# Side-chain swaps in an antibody Fv against a Nepetoideae ubiquitin-like protein

The binder covered a stretch of β-strands, part of a helix and the nearby loops on its target, a ubiquitin-like domain-containing protein from Nepetoideae. Every structure and binding outcome described here came from computation, not experiment.

Target sequence: MEGRATTSGKSRLDQPLQHKTVVAIKSQDGDTAYYRVEREKKIGVLLSIYCKGRNIKKSDVTFIHDGVRIQPTKTFIQLGIKDGDEIDAMVHQNGGGYLC

Starting Fv: VH: DVQLQESGPSLVKPSQTLSLTCSVTGDVITILVWSWIRKFPGNRLEYMGFVLYNGKTEYNPSLKSRISITRDTSKNQYYLDLNSVTTEDTATYYCANDNLNYWGQGTLVTVSA VL: DIVLTQSPATLSVTPGNSVSLSCRASQSVSRSLHWYQQKSHESPRLLIKYATVLESGIPSRFSGSGSGTDFTLSINSVETEDFGMYFCQQRSGFPFTFGGGTKLEIK

A model of the two together, with the target as the first chain:
């Protein structure tokens, strides 16, 4: 049950969610998957989950946010990723027709 | 675990609005996309549209401006409204999550005069 | 809309034999092709996601292959509980679309 978080409708249940955000990973073909993540965690875990769920090797994919290649050791906070932001998944040509 | 349940009338007259509710229980916070799918007589499935966790929607163009999907997060309920129905809208209606790995049990809606 | 064509429409098989079901897309959907089973009076059940990834809890006799436009669902050694409808679905382009289904029935 949502409790009192603010006079504007936030609740005490919002406290556990304030450290979480939603990100999207969008492939070149338009396929989009949404994930709820802890902002203080390293992004590399999410990238691994994405690849495992699709039977692709991480070495065959480049992940990009705001035009910059993502370093897997960075946290979502360090990358400046905000709620609803998109991460682009770009398949290497040498990865052969797995994603594109 | 997540459980979804469709509810609403089983009979709707032509030209009326078909209104359905999807009630969700369990680990509802893990679900970010709420979908409505229908199955026509003859086993044809149609993806109708979705609403995201933030209220953004996307609707199948085949339904044009007849469809509305909304949510009430305080009740963990998601709603389908389909306006101006005809007998062609007779189908079993399902709600489902983002990966379509959790589905409600479905509710048959018949549109008949 | 991306059209998915499933063949055959009906496939009769004796339990213990293996079968393959085809799904062909009108344009590339890359690997965003998913397979569902629907038995009488039940909701659809996800079997395979992203063409090749077995959903948790699905028996290993089910497998998927393909990329782009040609996809196959294979069932090794069909069991009596496997009879029912099978649908493919693409989520590469909206609106997401389903194939017309293949009915797997006892021979």
């Amino acid at each position: 049950m949502e409790g009192r978080a603010t006079t504007s409708g936030k609740s005490r249940l919002d406290q556990p969610l304030q450290h979480k955000t939603v990100v999207a990973i969008k492939s070149q073909d338009g396929d989009t998957a949404y994930y709820r993540v802890e902002r203080e965690k390293k992004i590399g875990v999410l990238l691994s989950i994405y690849c495992k769920g699709r039977n692709i090797k991480k070495s065959d994919v480049t992940f990009i946010h705001d035009g910059v290649r993502i370093q897997p050791t960075k946290t979502f906070i360090q990358l400046g990723i905000k709620d609803g932001d998109e991460i682009d998944a770009m398949v290497h040509q040498n990865g052969g027709g797995y994603l594109c | 675990d997540v459980q979804l349940q469709e509810s609403g009338p089983s009979l709707v007259k032509p030209s009326q609005t078909l209104s359905l509710t999807c009630s969700v229980t369990g680990d509802v916070i893990t679900i970010l996309v709420w979908s409505w799918i229908r199955k026509f007589p003859g086993n044809r499935l149609e993806y109708m549209g979705f609403v995201l966790y933030n209220g953004k929607t996307e609707y199948n163009p085949s339904l044009k401006s007849r469809i509305s999907i909304t949510r009430d997060t305080s009740k963990n309920q998601y709603y389908l409204d389909l306006n101006s129905v005809t007998t062609e809208d007779t189908a079993t209606y399902y709600c489902a999550n983002d990966n379509l790995n959790y589905w409600g049990q479905g509710t048959l809606v018949t549109v008949s005069a | 809309d991306i059209v998915l064509t499933q063949s055959p429409a009906t496939l009769s098989v004796t339990p213990g034999n293996s079968v393959s079901l085809s799904c062909r897309a009108s344009q590339s959907v890359s690997r965003s092709l998913h397979w569902y089973q629907q038995k009488s009076h039940e909701s659809p059940r996800l079997l395979i996601k992203y063409a090749t990834v077995l959903e948790s809890g699905i028996p290993s006799r089910f497998s998927g292959s393909g990329s782009g436009t040609d996809f196959t669902l294979s069932i090794n050694s069909v069991e009596t509980e496997d009879f029912g409808m099978y649908f493919c679905q693409q989520r590469s382009g909206f609106p997401f679309t389903f194939g017309g289904g293949t009915k797997l029935e006892i021979k």

HC and LC denote the binder's heavy and light chains, each numbered sequentially rather than by an antibody scheme. Each mutant was built from and compared with the incumbent, the best design up to that point.

## LC T52Y/V53T/R91Q

LC T52Y/V53T/R91Q was predicted to bind far worse than the starting design. In CDR-L2, Thr52 had hydrogen-bonded to target Asn55 and Val53 had rested against target Arg54 and Asn55, while Arg91 in CDR-L3 had only grazed target Asp31. The mutant could not be placed reliably, and no single swap could be blamed.

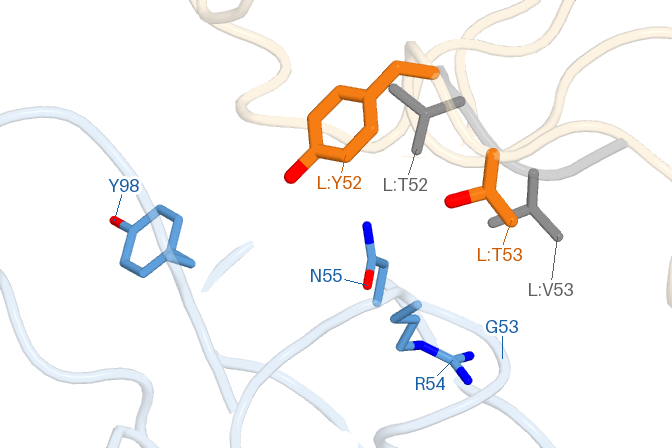
Close-up of LC V53T and T52Y near target Gly53, Arg54 and Asn55, with old side chains gray, new ones orange and target residues blue. The close-ups each come from a single predicted structure, whose polar contacts are dashed; only those that persist from model to model count as bonds in the text.

## HC Y53F with LC R31N/V53T

Combining HC Y53F with LC R31N/V53T gave a large predicted loss and no dependable pose. HC Tyr53 in CDR-H2 had lain against target Val22 and hydrogen-bonded to target Asp83, using a hydroxyl that phenylalanine lacks. LC Arg31 in CDR-L1 had bonded to the backbone of target Arg54, perhaps beyond an asparagine's reach, and threonine made LC position 53 more polar. Any of these could have contributed.

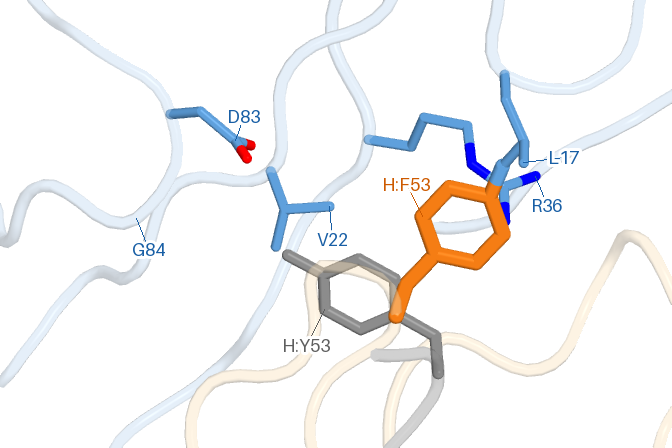
HC Y53F with target Val22, Arg36, Asp83 and Gly84.

## HC L32M/Y53L

HC L32M/Y53L was predicted to diminish binding sharply, and its placement was uncertain. Leu32 in CDR-H1 had nestled against target Val22, Tyr34, Tyr35 and Arg36. Methionine there was still nonpolar but more flexible, while leucine at position 53 offered neither a ring nor a donor for target Asp83.

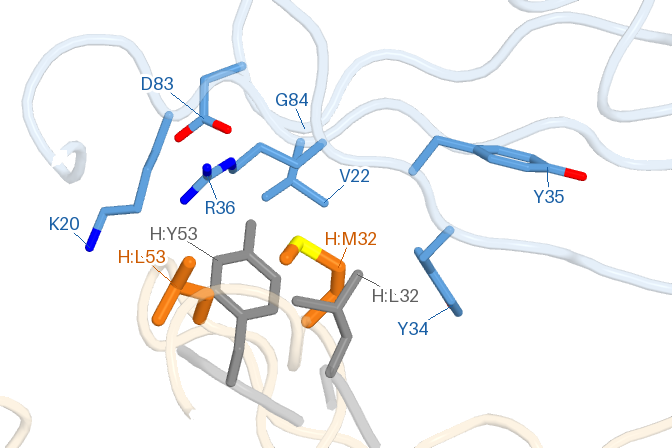
HC L32M and Y53L with target Val22, Tyr34, Tyr35, Arg36 and Asp83.

## LC Y50Q

On its own, LC Y50Q caused a large predicted loss. Tyr50 in CDR-L2 had both lain against and hydrogen-bonded to target Arg54, and without it no convincing pose emerged. Because glutamine can also form hydrogen bonds, the ring's broad face and reach probably mattered.

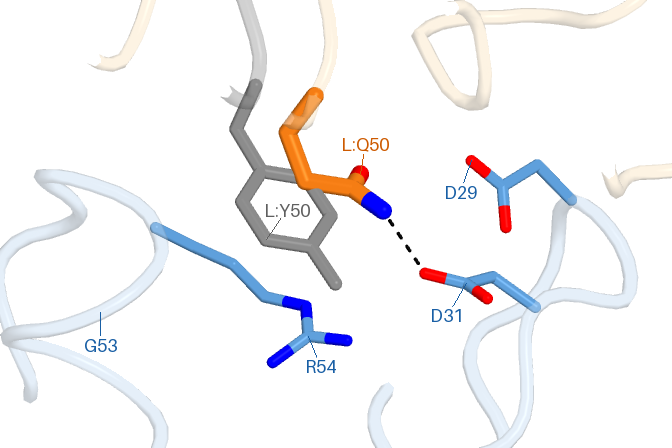
LC Y50Q with target Asp29, Asp31, Gly53 and Arg54.

## HC T30D/Y53W with LC T52N

The mutant carrying HC T30D/Y53W and LC T52N was predicted to bind better and became the incumbent. In a shifted pose, HC Trp53 kept tyrosine's contact with target Val22 and its hydrogen bond to Asp83, and also reached Tyr34 and Gly84. LC Asn52 preserved the bond to target Asn55, and HC position 30 in CDR-H1 had no lasting contact before or after. The larger indole, with its NH donor, was a plausible source of the gain, but it was not tested alone.

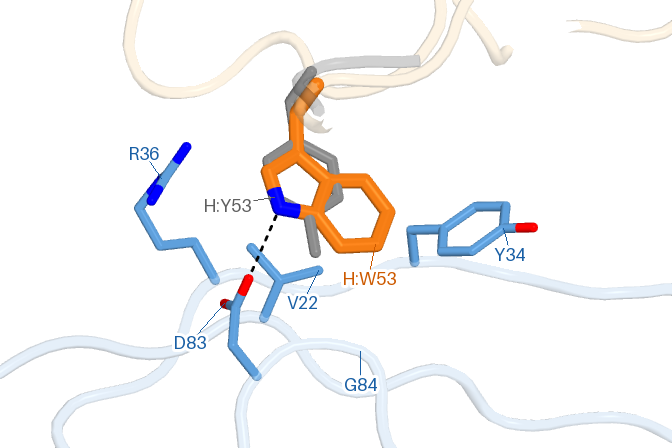
HC Y53W with target Val22, Tyr34, Asp83 and Gly84.

## HC V33M

HC V33M left predicted binding essentially unchanged and was not kept. The pose moved, but methionine leaned on target Tyr34 as valine had, suggesting that this CDR-H1 position accepted either nonpolar shape.

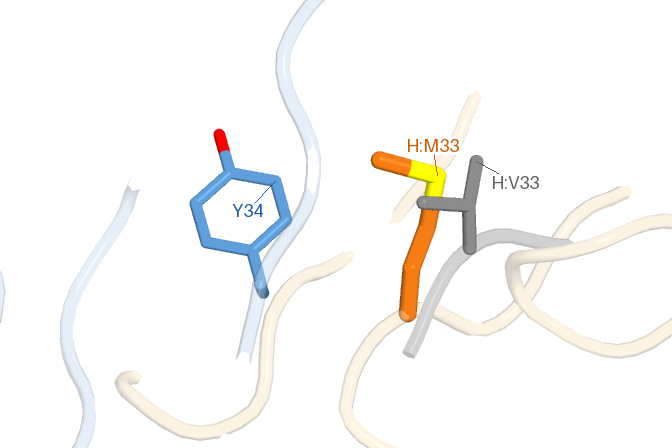
HC V33M beside target Tyr34.

## HC W53I with LC K49Y/S92F

HC W53I with LC K49Y/S92F led to a steep predicted loss, and no pose could be trusted. Isoleucine removed the indole that had bonded to target Asp83. The LC swaps put aromatic rings in place of framework Lys49, which had only brushed target Gly53, and CDR-L3 Ser92, which had hydrogen-bonded to the backbone of target Asp29. Their separate effects were unresolved.

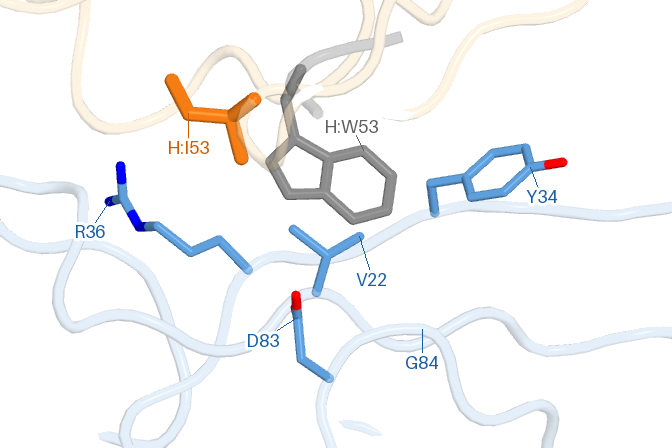
HC W53I with target Val22, Tyr34, Asp83 and Gly84.

## HC L32K/L52F with LC V29I

The mutant combining HC L32K/L52F and LC V29I was predicted to bind much worse, with no reliable placement. Lysine brought a positive charge to the HC Leu32 site beside target Val22 and Arg36, a likely mismatch. HC Leu52 in CDR-H2 had touched target Tyr34, where phenylalanine might not have fitted, while LC Val29 in CDR-L1 had hardly met target Asp29.

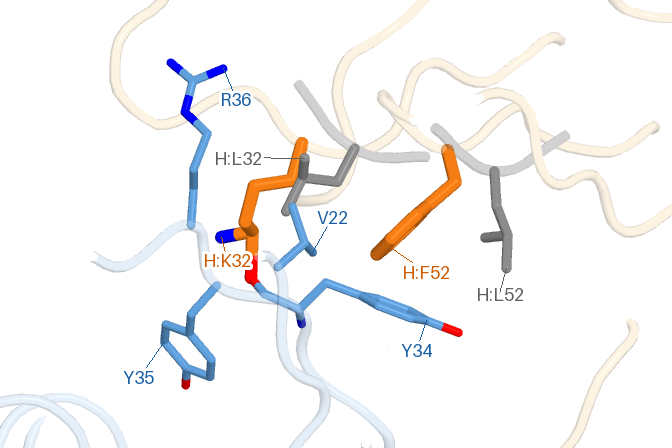
HC L32K and L52F with target Val22, Tyr34, Tyr35 and Arg36.

## HC I29E/E58K

HC I29E/E58K was predicted to boost binding, and both swaps were carried forward. Glu29 in CDR-H1 retained isoleucine's contact and backbone hydrogen bond with target Arg36 and also touched Leu17. Position 58 in CDR-H2 made no persistent contact as either residue, and LC Ser30 lost a hydrogen bond to target Asp29. An acid near Arg36 may have been favorable, but no salt bridge appeared and the contacts did not clearly explain the gain.

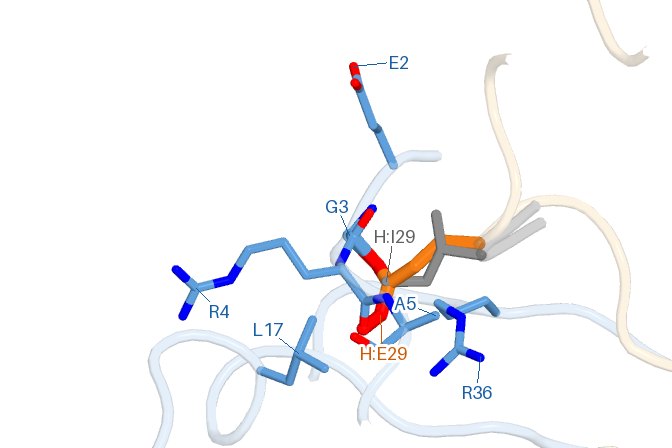
HC I29E with target Arg4, Ala5, Leu17 and Arg36.

## LC V53Y

LC V53Y was predicted to bind worse. Valine had fitted against target Gly53, Arg54 and Asn55, whereas tyrosine, in an altered pose, touched only Gly53. The ring was probably too bulky to sit closely against this end of the helix.

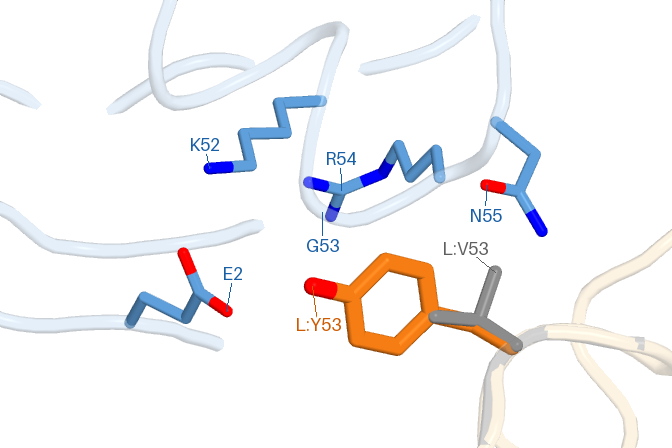
LC V53Y with target Gly53, Arg54 and Asn55, the old binder laid onto the new pose.

## HC W53L

HC W53L alone was predicted to diminish binding severely, leaving no credible pose. Tryptophan had covered target Val22, Tyr34, Asp83 and Gly84 and hydrogen-bonded to Asp83. Leucine is also hydrophobic, but it is smaller and has no side-chain donor, so this site probably needed the ring's breadth, its hydrogen bond or both.

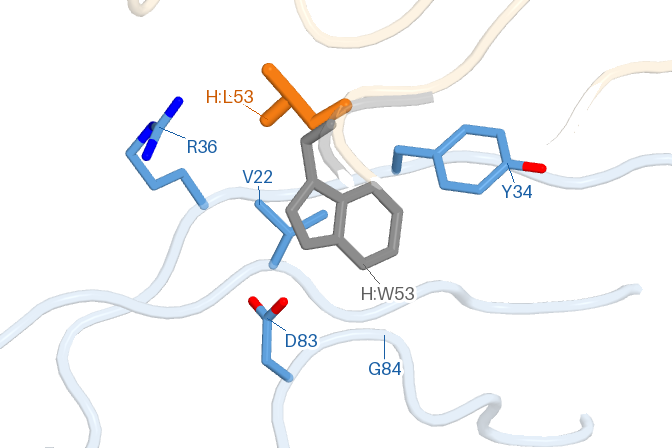
HC W53L with target Val22, Tyr34, Asp83 and Gly84.

## LC R91S

The single swap LC R91S produced a predicted gain and became part of the incumbent. Arginine had scarcely reached target Asp31, whereas serine hydrogen-bonded to it. The pose adjusted, LC Ser32 and Ser92 gained hydrogen bonds to target Asp29, and Ser92 also settled against that residue. A short hydroxyl side chain apparently suited this acidic patch better than a long, positively charged one, perhaps by letting its neighbors approach.

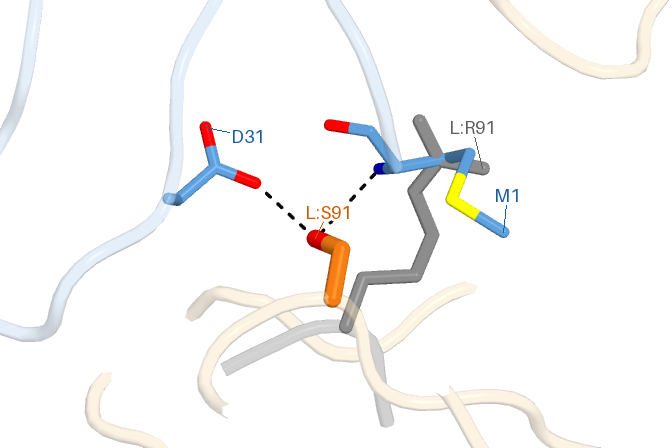
LC R91S with target Met1 and Asp31.

## HC V28D/L32W with LC R31H

HC V28D/L32W with LC R31H was predicted to diminish binding greatly. The pose changed, and HC Trp32 bonded to the backbone of target Tyr34 but lost leucine's contact with Tyr35. HC Glu29 also lost its backbone bond to target Arg36, suggesting that the indole may have displaced CDR-H1. LC His31 gave up arginine's faint contact with target Arg54 and Asn55, while HC position 28 engaged the target steadily in neither form.

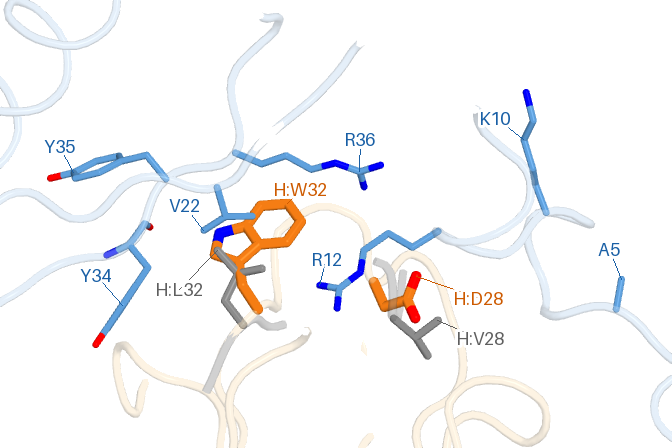
HC L32W and V28D with target Arg12, Val22, Tyr34, Tyr35 and Arg36.

## HC E29Y with LC Y50E

Pairing HC E29Y with LC Y50E brought a large predicted loss and left the pose in doubt. In the incumbent, LC Tyr50 lay against and hydrogen-bonded to both target Asp31 and Arg54. Glutamate removed that ring and could have been repelled by Asp31. HC Glu29 had bonded to target Arg36 through its backbone, which tyrosine could in principle also do, but that swap was not isolated.

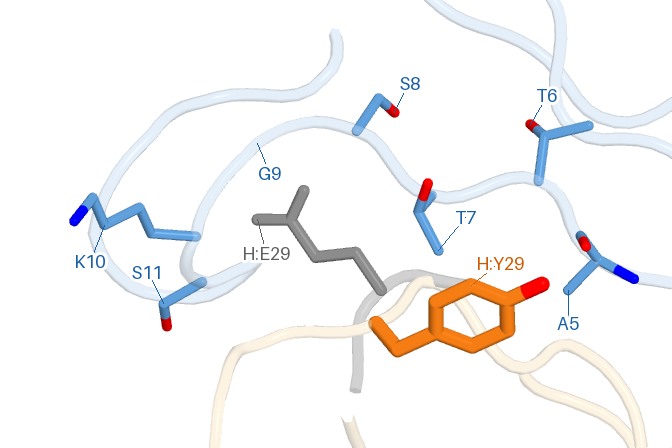
HC E29Y with target Ala5, Thr6, Thr7 and Ser8, the mutant laid onto the earlier design's pose.

## HC L32F with LC S32A/S91T

With HC L32F and LC S32A/S91T, the Fv was predicted to bind far worse. HC Phe32 kept leucine's partners and LC Thr91 still bonded to target Asp31, but Ala32 in CDR-L1 lost serine's bond to target Asp29 and only skimmed Asp31. As the pose shifted, LC Ser92 lost a bond to target Asp29, LC Val53 left target Gly53, and HC Trp53 no longer pressed against target Asp83. The missing hydroxyl, the added bulk or both may have been responsible.

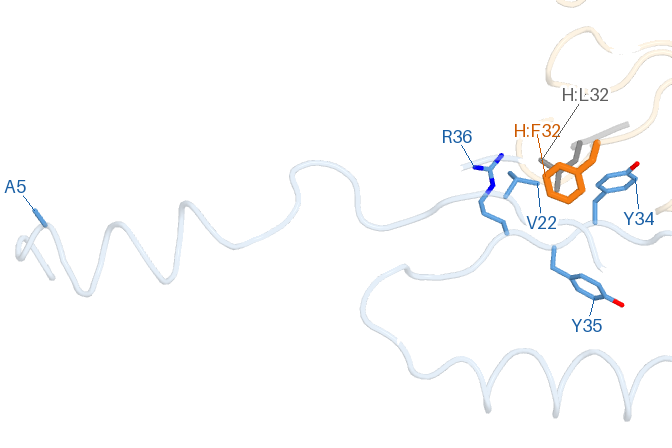
HC L32F with target Val22, Tyr34, Tyr35 and Arg36.

## HC W53D

HC W53D resulted in a predicted loss. Aspartate formed a salt bridge with target Arg36 but abandoned tryptophan's contacts with Val22, Tyr34, Asp83 and Gly84. In the shifted pose, HC Phe50 met target Tyr34, while LC Asn52 lost its bond to target Asn55. The charge pair may have helped preserve a pose where leucine had not, but it apparently could not replace the indole.

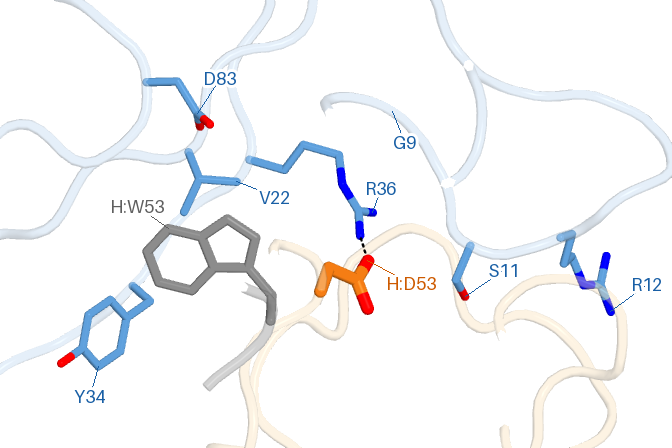
HC W53D with target Val22, Tyr34, Arg36 and Asp83.

## HC D98G

Predicted binding stayed about the same with HC D98G, so the incumbent stood. Asp98 in CDR-H3 had made only glancing contact with target Tyr34. After a shift in pose, glycine's backbone hydrogen-bonded to target Glu2, an exchange with no evident net benefit.

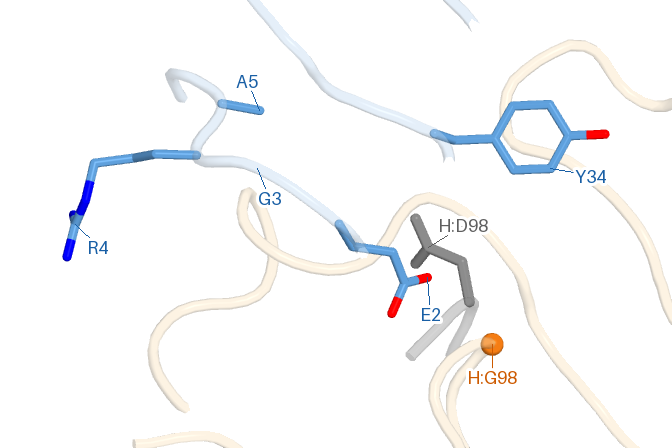
HC D98G with target Glu2, Gly3 and Tyr34.

## The final design and the target's preferences

The best design overall carried HC I29E/T30D/Y53W/E58K and LC T52N/R91S. It was predicted to bind far better than the start, and its interface was modelled with confidence.

Final Fv: VH: DVQLQESGPSLVKPSQTLSLTCSVTGDVEDILVWSWIRKFPGNRLEYMGFVLWNGKTKYNPSLKSRISITRDTSKNQYYLDLNSVTTEDTATYYCANDNLNYWGQGTLVTVSA VL: DIVLTQSPATLSVTPGNSVSLSCRASQSVSRSLHWYQQKSHESPRLLIKYANVLESGIPSRFSGSGSGTDFTLSINSVETEDFGMYFCQQSSGFPFTFGGGTKLEIK

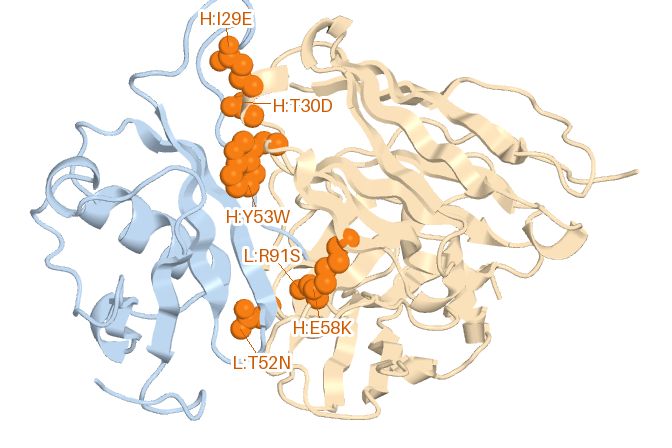
The whole final complex, with the target pale blue, the binder pale orange and side chains that differ from the start as orange spheres.

Along the target's strands, the predictions favored a large aromatic with a hydrogen-bond donor at HC 53, where tryptophan covered target Val22 and Tyr34 and bonded to Asp83. They favored keeping HC Leu32, although its replacements were tried only alongside other swaps, and nonpolar side chains at HC 33 and 52 against target Tyr34. HC Glu29 held target Arg36 through its backbone, while HC Asp27 and Asp30 lay against target Ala5 to Thr7.

Around target Asp29 and Asp31, the predictions favored small hydroxyl side chains at LC 32, 91 and 92, with the clearest evidence for Ser91. LC Tyr50 bridged target Asp31 and Arg54, joined by a small polar residue at LC 52 for target Asn55 and a compact valine at LC 53.

The predictions argued against aliphatic or acidic residues at HC 53, removing the ring at LC 50, and bulk at LC 53 or 91. A new hydrogen bond or salt bridge did not reliably improve predicted binding when it came at the expense of close packing.